Designing a nanobody against a DUF4404 family protein

The surface this nanobody covers is a helical face of a DUF4404 family protein from an Actinomycetes bacterium. It has a middle of aromatic and aliphatic side chains, bordered by arginines and acidic residues. All structures here are computed, and changes in binding are judged from those predictions rather than measured at the bench.

The target sequence is: MPDDLEMLLERIRALIDANAEGAGLPRREVEPTLTEGYARALELDAECLRLEHRIDRLTMEIAAGHEVPAGKLSGLLRRLHETEQRGIQLRSLLAPLRELVAKAA

The starting nanobody is: QVQLVESGGGLVQAGGSLRLSCVVSGSVSSSLDGGWYRQAPGKQRELVAAILSEGIPIYVDSVKGRFTISKDNAKKTVYLQMNSLKPEDTADYFCNLGDFLYRKGDVWGQGTQVTVSS

Folding the sequences together gives this model.
């Protein structure tokens, strides 16, 4: 799971580097990775939404005076932050990759 | 203000087809990305398909080969053609419009219910 995202980031980086060092890459060499990259980014967005809903429900339980497991809120907040940062990191590489596809057309 | 209105949902037998439409109103750039998400009862919202401003479609594995996302910039409409529908596709379907590069300006519709009977 974390390895899958890191492998994707390295693949994106490699395509960007290869294009910068040589002639433009054909669209069919770049487009599949761009598609996989945005699919992953959109999945991270959906995970953020799910985490936000869980945090909201937990916050409402606390406001209602219910006891909640120690550390659960802070754990969810950390996961949300980490997921958001992964999305930002991925998008920082997807932008130049998307430009390569636009130019290859 | 940008508003999204989904339509095309309904009750259909397994194996059937539906075409969802998401009409965009208000000032919107043609460079915006579009997407369809779904949320089944008791489940979390999940990605179904997206289409980049350049026209490149993205699908999750569970719908590849069965669903087709497209758009018509002149009509400001994003479509989801759903074929070979299964009971597992039963959900509220939501259209989303945004700039996927910057993850900003997320606009959601109210959803359209799709029910697939066995």
């Amino acid at each position: 799971m974390p390895d899958d995202l890191e492998m994707l980031l390295e693949r994106i980086r490699a395509l960007i580097d290869a294009n910068a060092e040589g002639a433009g890459l054909p669209r069919r060499e770049v487009e599949p990775t761009l598609t996989e990259g945005y699919a992953r980014a959109l999945e991270l967005d959906a995970e953020c939404l799910r985490l936000e809903h869980r945090i909201d429900r937990l916050t409402m339980e606390i406001a209602a005076g219910h006891e909640v497991p120690a550390g659960k809120l802070s754990g969810l907040l950390r996961r949300l932050h980490e997921t958001e940062q992964r999305g930002i990191q991925l998008r920082s590489l997807l932008a130049p990759l998307r430009e390569l596809v636009a130019k290859a057309a | 203000q940008v508003q999204l209105v989904e339509s095309g949902g309904g009750l259909v037998q397994a194996g059937g087809s539906l075409r969802l439409s998401c009409v965009v109103s208000g000032s919107v750039s043609s460079s915006l990305d579009g997407g369809w998400y779904r949320q089944a009862p008791g489940k979390q919202r999940e990605l179904v398909a997206a289409i980049l401003s350049e026209g490149i479609p993205i699908y999750v594995d569970s719908v590849k080969g069965r669903f087709t996302i497209s758009k018509d910039n002149a009509k400001k409409t994003v479509y989801l053609q759903m074929n070979s529908l299964k009971p597992e596709d039963t959900a509220d379907y939501f259209c989303n419009l945004g700039d996927f590069l910057y993850r900003k300006g997320d606009v959601w519709g109210q959803g359209t219910q799709v029910t697939v009977s066995s």

Numbering runs sequentially along each chain, without an antibody scheme. At the start, the binder's CDR2 lies against the target's Thr35, Tyr38, Ala39 and Arg98, and CDR1 also reaches that arginine. CDR3 meets the target's Tyr38, Leu42, Asp45, Arg91 and Ala95, while the framework touches its Leu42 and Arg50. Each step mutates the best design so far, called the parent, and is compared with it.

In step 1, the p.Leu52Glu substitution in CDR2 reduces predicted affinity for the target. The parent's leucine rests against the target's Tyr38 and Arg98. Glutamate might pair with the arginine, but the variant cannot be placed reliably, perhaps because a charge is costly to bury beside the ring.

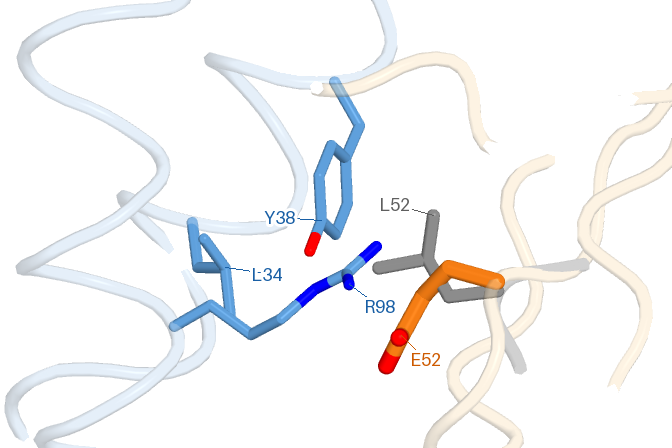
Binder mutation p.Leu52Glu near target Leu34, Tyr38 and Arg98, with the old side chain gray, the new one orange and target residues blue. Dashes in these pictures mark polar contacts in a single prediction; the discussion ignores those that don't recur across predictions.

If p.Leu52Val is applied instead, in step 2, predicted binding stays flat. The shorter valine keeps the target's Tyr38 but no longer reaches Arg98, which also loses its bonds to the binder's Asp33 and Ser53. The binder's Ile56 gains contact with target Leu34, possibly compensating. The parent is retained.

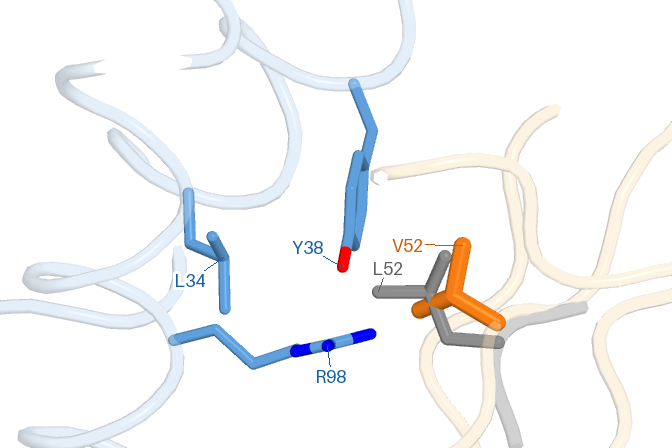
Binder mutation p.Leu52Val near target Leu34, Tyr38 and Arg98.

In step 3, the variant with p.Asp33Leu and p.Leu52Asn is modelled as a severely compromised binder. It gives up the CDR1 carboxylate that pairs with target Arg98 and puts a polar amide where leucine met target Tyr38. No dependable complex emerges, and either change could be responsible.

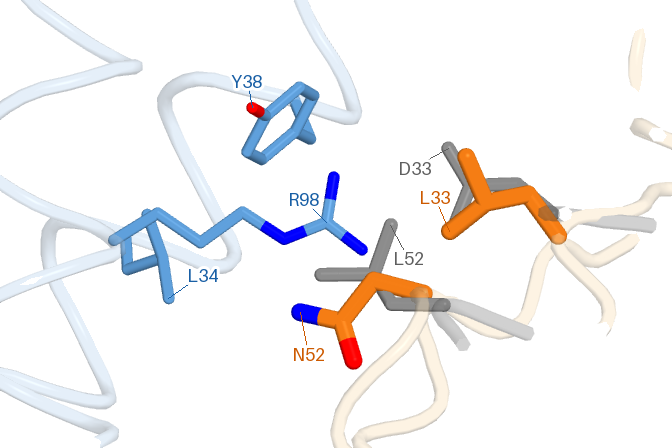
Binder mutations p.Leu52Asn and p.Asp33Leu, laid onto the parent's pose, near target Leu34, Tyr38 and Arg98.

Following p.Asp33Asn in step 4, the target is expected to be bound worse than by the parent. Asparagine keeps the size of aspartate but cannot form its salt bridge with target Arg98, and the binding mode becomes uncertain. The charge probably matters, although step 2 lost that bridge without penalty while keeping the acid.

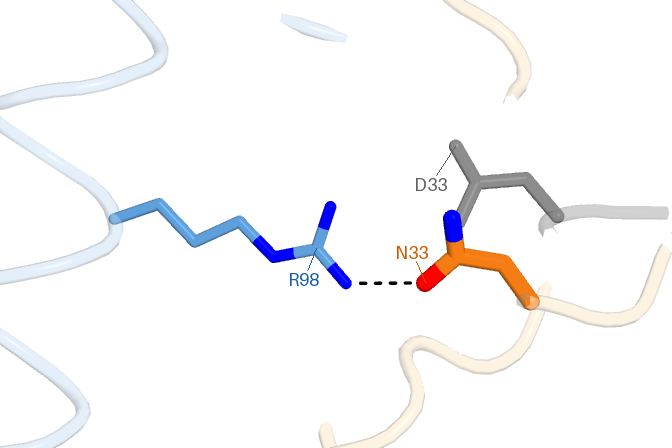
Binder mutation p.Asp33Asn near target Arg98.

In step 5, the p.Phe100Tyr substitution in CDR3 enhances predicted affinity. Both rings lie against target Leu42, and both residues hydrogen bond through the backbone to target Arg91. The contacts therefore leave the gain unexplained, though a hydroxyl may suit a partly exposed ring. This variant becomes the parent.

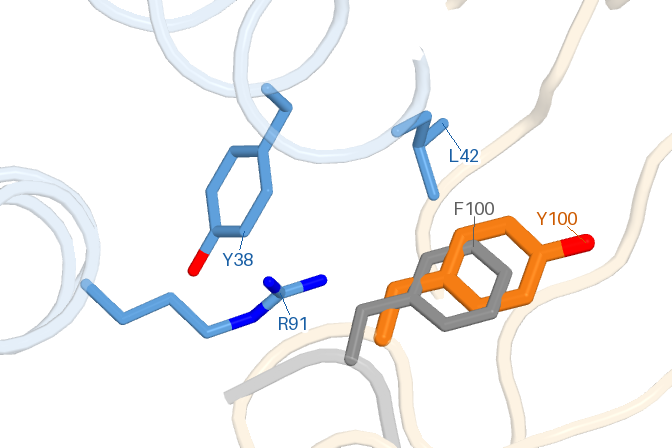
Binder mutation p.Phe100Tyr near target Tyr38, Leu42 and Arg91.

If p.Ser31Gly and p.Leu101Ile are applied in step 6, computed binding goes down. Binder position 31 has no lasting contact either way. The binder's Leu101 touches target Ala95 and makes a backbone hydrogen bond to target Arg91, whereas isoleucine holds neither. The binder's Arg103 also loses its packing against target Asp45, suggesting a disturbed CDR3.

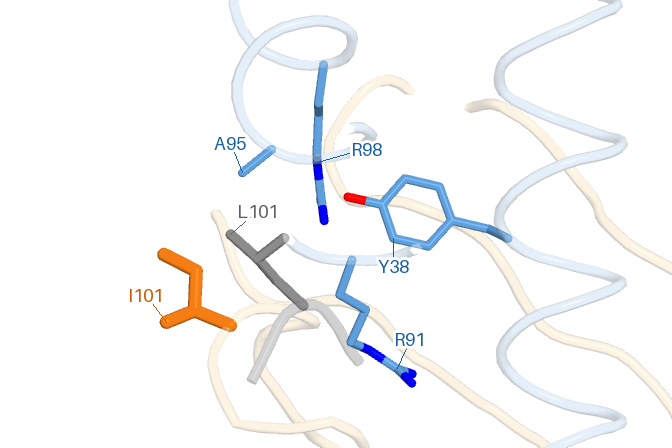
Binder mutation p.Leu101Ile near target Tyr38, Arg91, Ala95 and Arg98.

Step 7's variant, p.Tyr100Glu with p.Leu101Phe, behaves in the prediction as a much poorer binder, with no trustworthy placement. A charge replaces the ring on target Leu42, while a ring replaces the leucine on target Ala95. Acid against a nonpolar surface is a plausible problem, but the mutations are not separated.

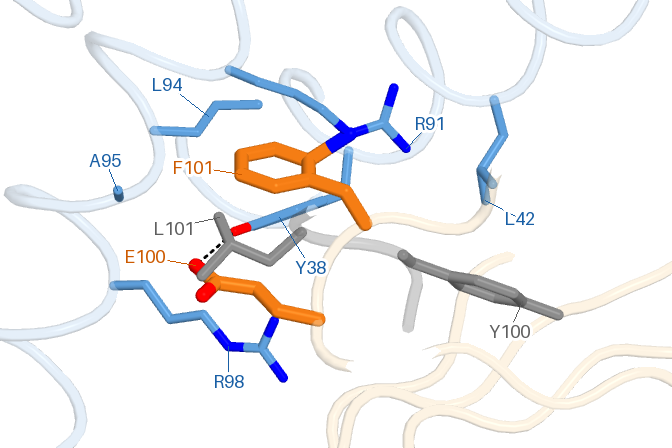
Binder mutations p.Leu101Phe and p.Tyr100Glu near target Tyr38, Leu42, Arg91, Leu94, Ala95 and Arg98.

Following p.Tyr100Trp and p.Leu101Trp in step 8, the target is predicted to be bound far worse. Both original residues bond to target Arg91 through their backbones, which requires a close approach. Adjacent indoles may be too bulky for that, though the complex is too uncertain to show it.

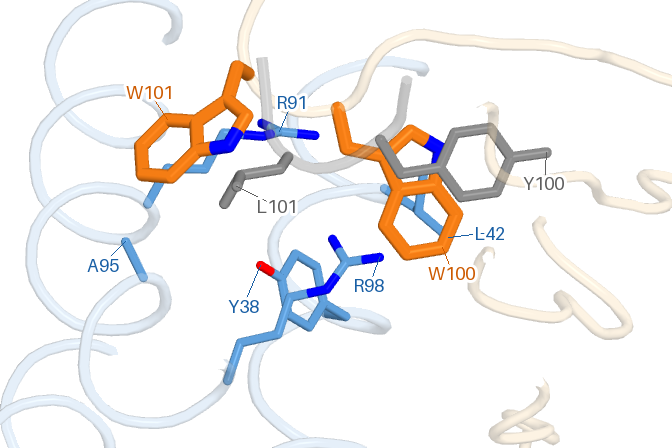
Binder mutations p.Leu101Trp and p.Tyr100Trp near target Tyr38, Leu42, Arg91, Ala95 and Arg98.

In step 9, p.Leu101Ile alone reduces predicted affinity, so the loss in step 6 need not involve the glycine. Leucine's contacts with target Arg91 and Ala95 give way to an unresolved binding mode. Isoleucine branches nearer the backbone, which may fit poorly in this parent. The design from step 5 stays.

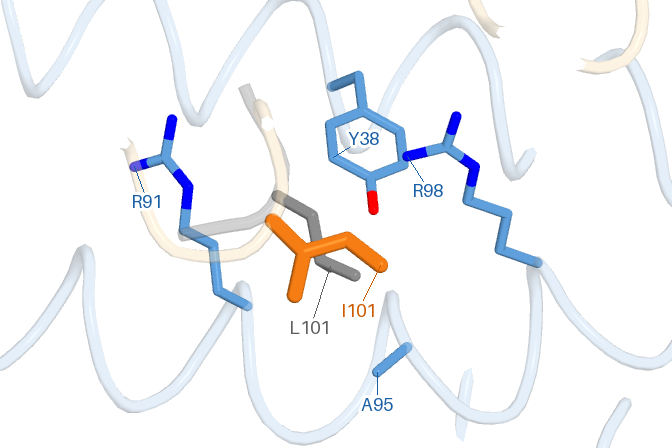
Binder mutation p.Leu101Ile near target Tyr38, Arg91, Ala95 and Arg98.

If p.Leu32Asp and p.Leu52Val are applied in step 10, predicted binding goes up, and both are carried forward. Binder position 32, in CDR1, makes no steady contact before or after, and Val52 keeps only target Tyr38. The binder shifts: its Gln44 moves from target Arg50 to His53, its Ile56 gains target Leu34 and Thr35, and its Asp33 and Ser53 release target Arg98. Valine was neutral in an earlier parent, which hints at a role for the aspartate without isolating it.

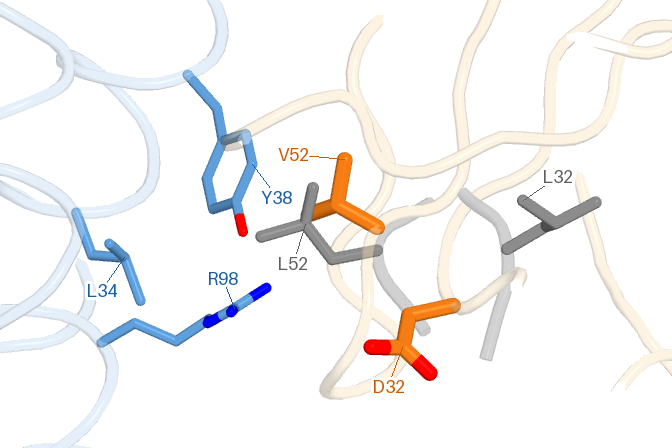
Binder mutations p.Leu52Val and p.Leu32Asp near target Leu34, Tyr38 and Arg98.

In step 11, the variant with p.Glu54Met and p.Leu101Ser is modelled as a weaker binder. In CDR2, methionine trades a salt bridge with target Arg27 for packing against the target's Arg27 and Val101. In CDR3, leucine now covers target Arg91, Leu94, Ala95 and Arg98, whereas serine touches target Tyr38 and hydrogen bonds to Arg98. Either the lost charge pair or the lost nonpolar cover could explain the decline.

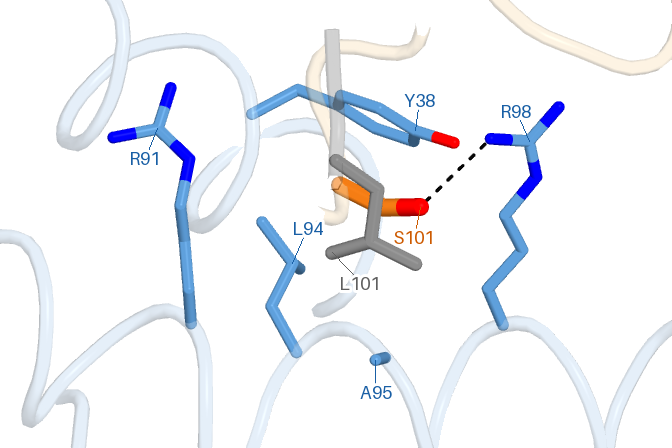
Binder mutation p.Leu101Ser near target Tyr38, Arg91, Leu94, Ala95 and Arg98.

Following p.Tyr100Val in step 12, the target is expected to be bound far worse. Valine keeps the contacts with target Leu42 and Arg91 and even adds Tyr38. However, the binder's Leu101 loses its backbone bond to target Arg91, and its Tyr102 leaves target Ala95. The ring may help seat the whole loop, a loss that new contacts elsewhere do not offset.

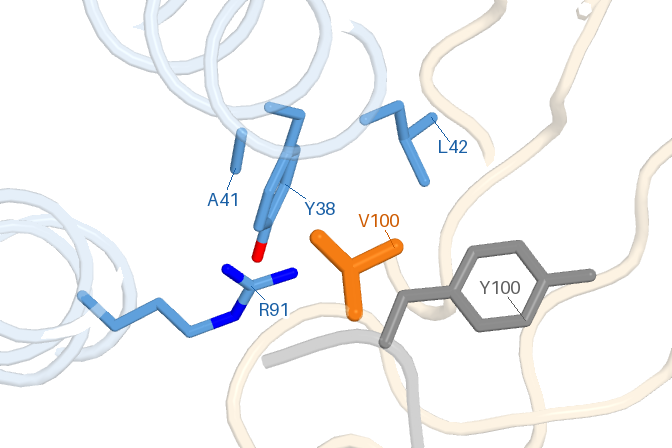
Binder mutation p.Tyr100Val near target Tyr38, Ala41, Leu42 and Arg91.

In step 13, the p.Ile56Tyr and p.Ile58Tyr substitutions in CDR2 sharply reduce predicted affinity. The binder's Ile56 covers target Glu31, Leu34 and Thr35, but tyrosine keeps only Glu31. At binder position 58, tyrosine keeps target Ala39 and gains Thr35 while losing Tyr38 and Leu42. Compact side chains seem to fit this helix better, though neither ring is tested alone.

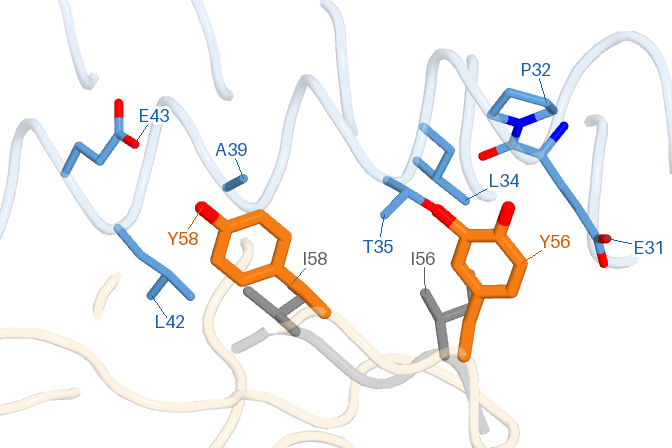
Binder mutations p.Ile56Tyr and p.Ile58Tyr near target Glu31, Pro32, Leu34, Thr35, Ala39, Leu42 and Glu43.

If p.Asp32Gly is applied in step 14, computed binding goes down. Neither residue touches the target consistently, although the binder's Tyr102 loses target Ala95. The effect is presumably indirect: aspartate may offer longer-range attraction to target Arg98, or glycine may loosen CDR1.

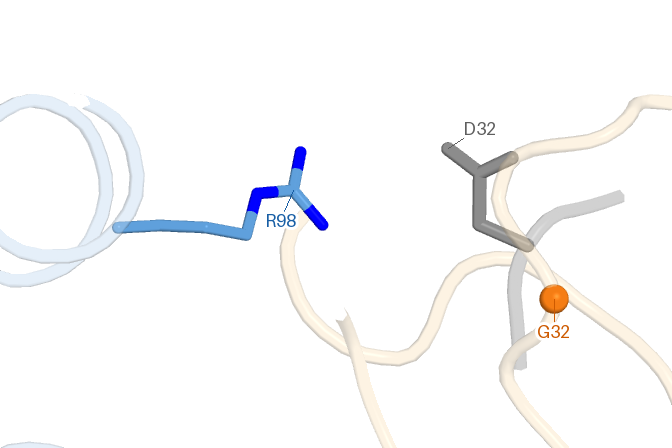
Binder mutation p.Asp32Gly near target Arg98.

Step 15's variant, p.Leu101Phe, is predicted to be a compromised binder. Phenylalanine retains all of leucine's partners and adds target Tyr38, and the binder's Glu54 gains a salt bridge with target Arg98. Yet the binder's Tyr102 comes away from target Ala95, so the ring may crowd its neighbor. More contacts need not mean a better fit, and the step 10 design remains the parent.

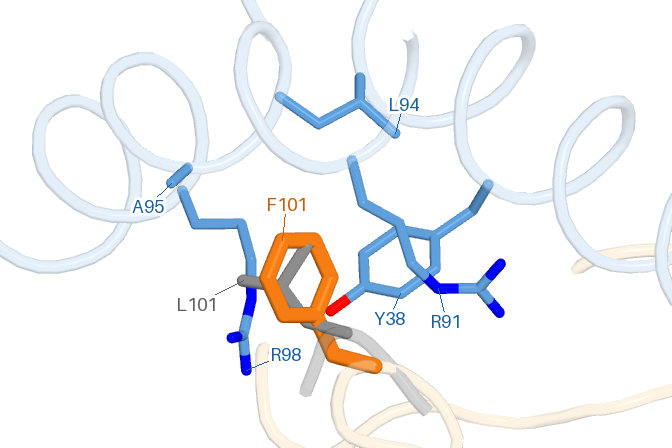
Binder mutation p.Leu101Phe near target Tyr38, Arg91, Leu94, Ala95 and Arg98.

Following p.Leu101Ile in step 16, the target is predicted to be bound better, and the mutation is kept. Isoleucine trades packing on target Arg91 for Tyr38, while preserving the backbone bond and the contacts with target Leu94, Ala95 and Arg98. The binder's Asp33 now hydrogen bonds to target Tyr38 and pairs with Arg98 again. The same mutation lost ground in step 9, so the shifted parent with Asp32 and Val52 probably accommodates its branching better.

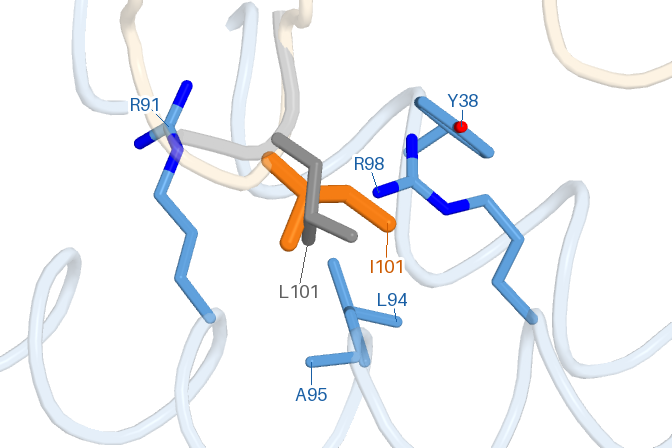
Binder mutation p.Leu101Ile near target Tyr38, Arg91, Leu94, Ala95 and Arg98.

In step 17, the p.Arg103Lys substitution in CDR3 is neutral for predicted affinity. Both cations form a salt bridge with target Asp45 and lie against the like-charged target Arg91. Either seems adequate, and the parent is unchanged.

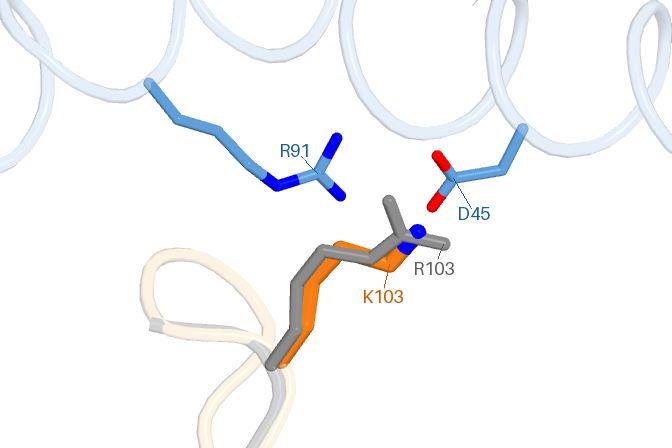
Binder mutation p.Arg103Lys near target Asp45 and Arg91.

If p.Arg103Lys and p.Gly105Asn are applied together in step 18, predicted binding goes up, and the pair is adopted. Lysine repeats arginine's contacts, and binder position 105 has no steady contact either way, but the binder's Asp32 gains a salt bridge with target Arg98. Since lysine alone was neutral, the gain points to Asn105, by itself or with lysine, perhaps by restraining CDR3.

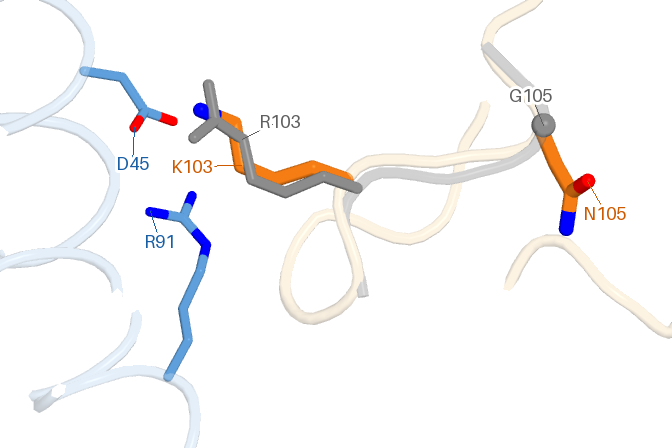
Binder mutations p.Arg103Lys and p.Gly105Asn near target Asp45 and Arg91.

In step 19, the variant with p.Ile56Leu and p.Tyr100Asp is modelled as a far poorer binder, without a reliable position on the target. It reshapes the side chain on target Glu31 and Thr35 and replaces the ring on target Tyr38 and Leu42 with a small acid. Step 12 makes the missing ring the likelier cause, though this pair cannot establish that.

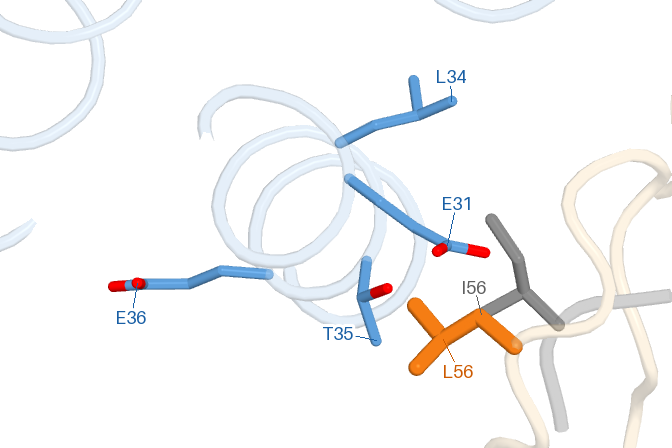
Binder mutation p.Ile56Leu, laid onto the parent's pose, near target Glu31, Leu34, Thr35 and Glu36.

The best design overall comes from step 18 and carries p.Leu32Asp, p.Leu52Val, p.Phe100Tyr, p.Leu101Ile, p.Arg103Lys and p.Gly105Asn. It is predicted to bind far better than the starting nanobody, with a confidently modelled interface.

Its sequence is: QVQLVESGGGLVQAGGSLRLSCVVSGSVSSSDDGGWYRQAPGKQRELVAAIVSEGIPIYVDSVKGRFTISKDNAKKTVYLQMNSLKPEDTADYFCNLGDYIYKKNDVWGQGTQVTVSS

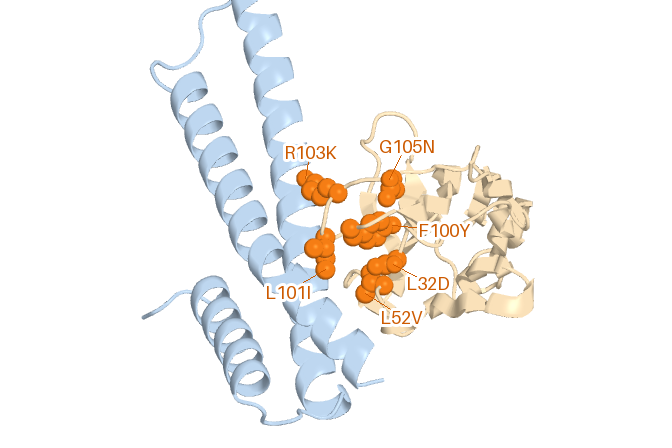
The whole final complex, with the target pale blue, the binder pale orange and side chains that differ from the start as orange spheres.

The predictions favor a binder that covers the target's Tyr38 and Leu42 with nonpolar side chains of the right size. Binder position 100 does best with tyrosine, and position 101 with a medium aliphatic residue against target Leu94 and Ala95, isoleucine being preferred only in the later parent. Both make backbone hydrogen bonds to target Arg91. In CDR2, valine or leucine at 52 and isoleucines at 56 and 58 suit the target helix bearing Tyr38.

Around that core, the favored binder offers acids to target Arg98, through Asp32, Asp33 and Asp99, and a cation at 103 to target Asp45. Its framework Gln44 and Leu47 extend the contact to the target's His53 and Leu42, respectively. The predictions argue against neutralizing binder Asp33, putting glycine at 32, charging position 52, removing the ring at 100 or adding one at 101, and placing tyrosines together at 56 and 58.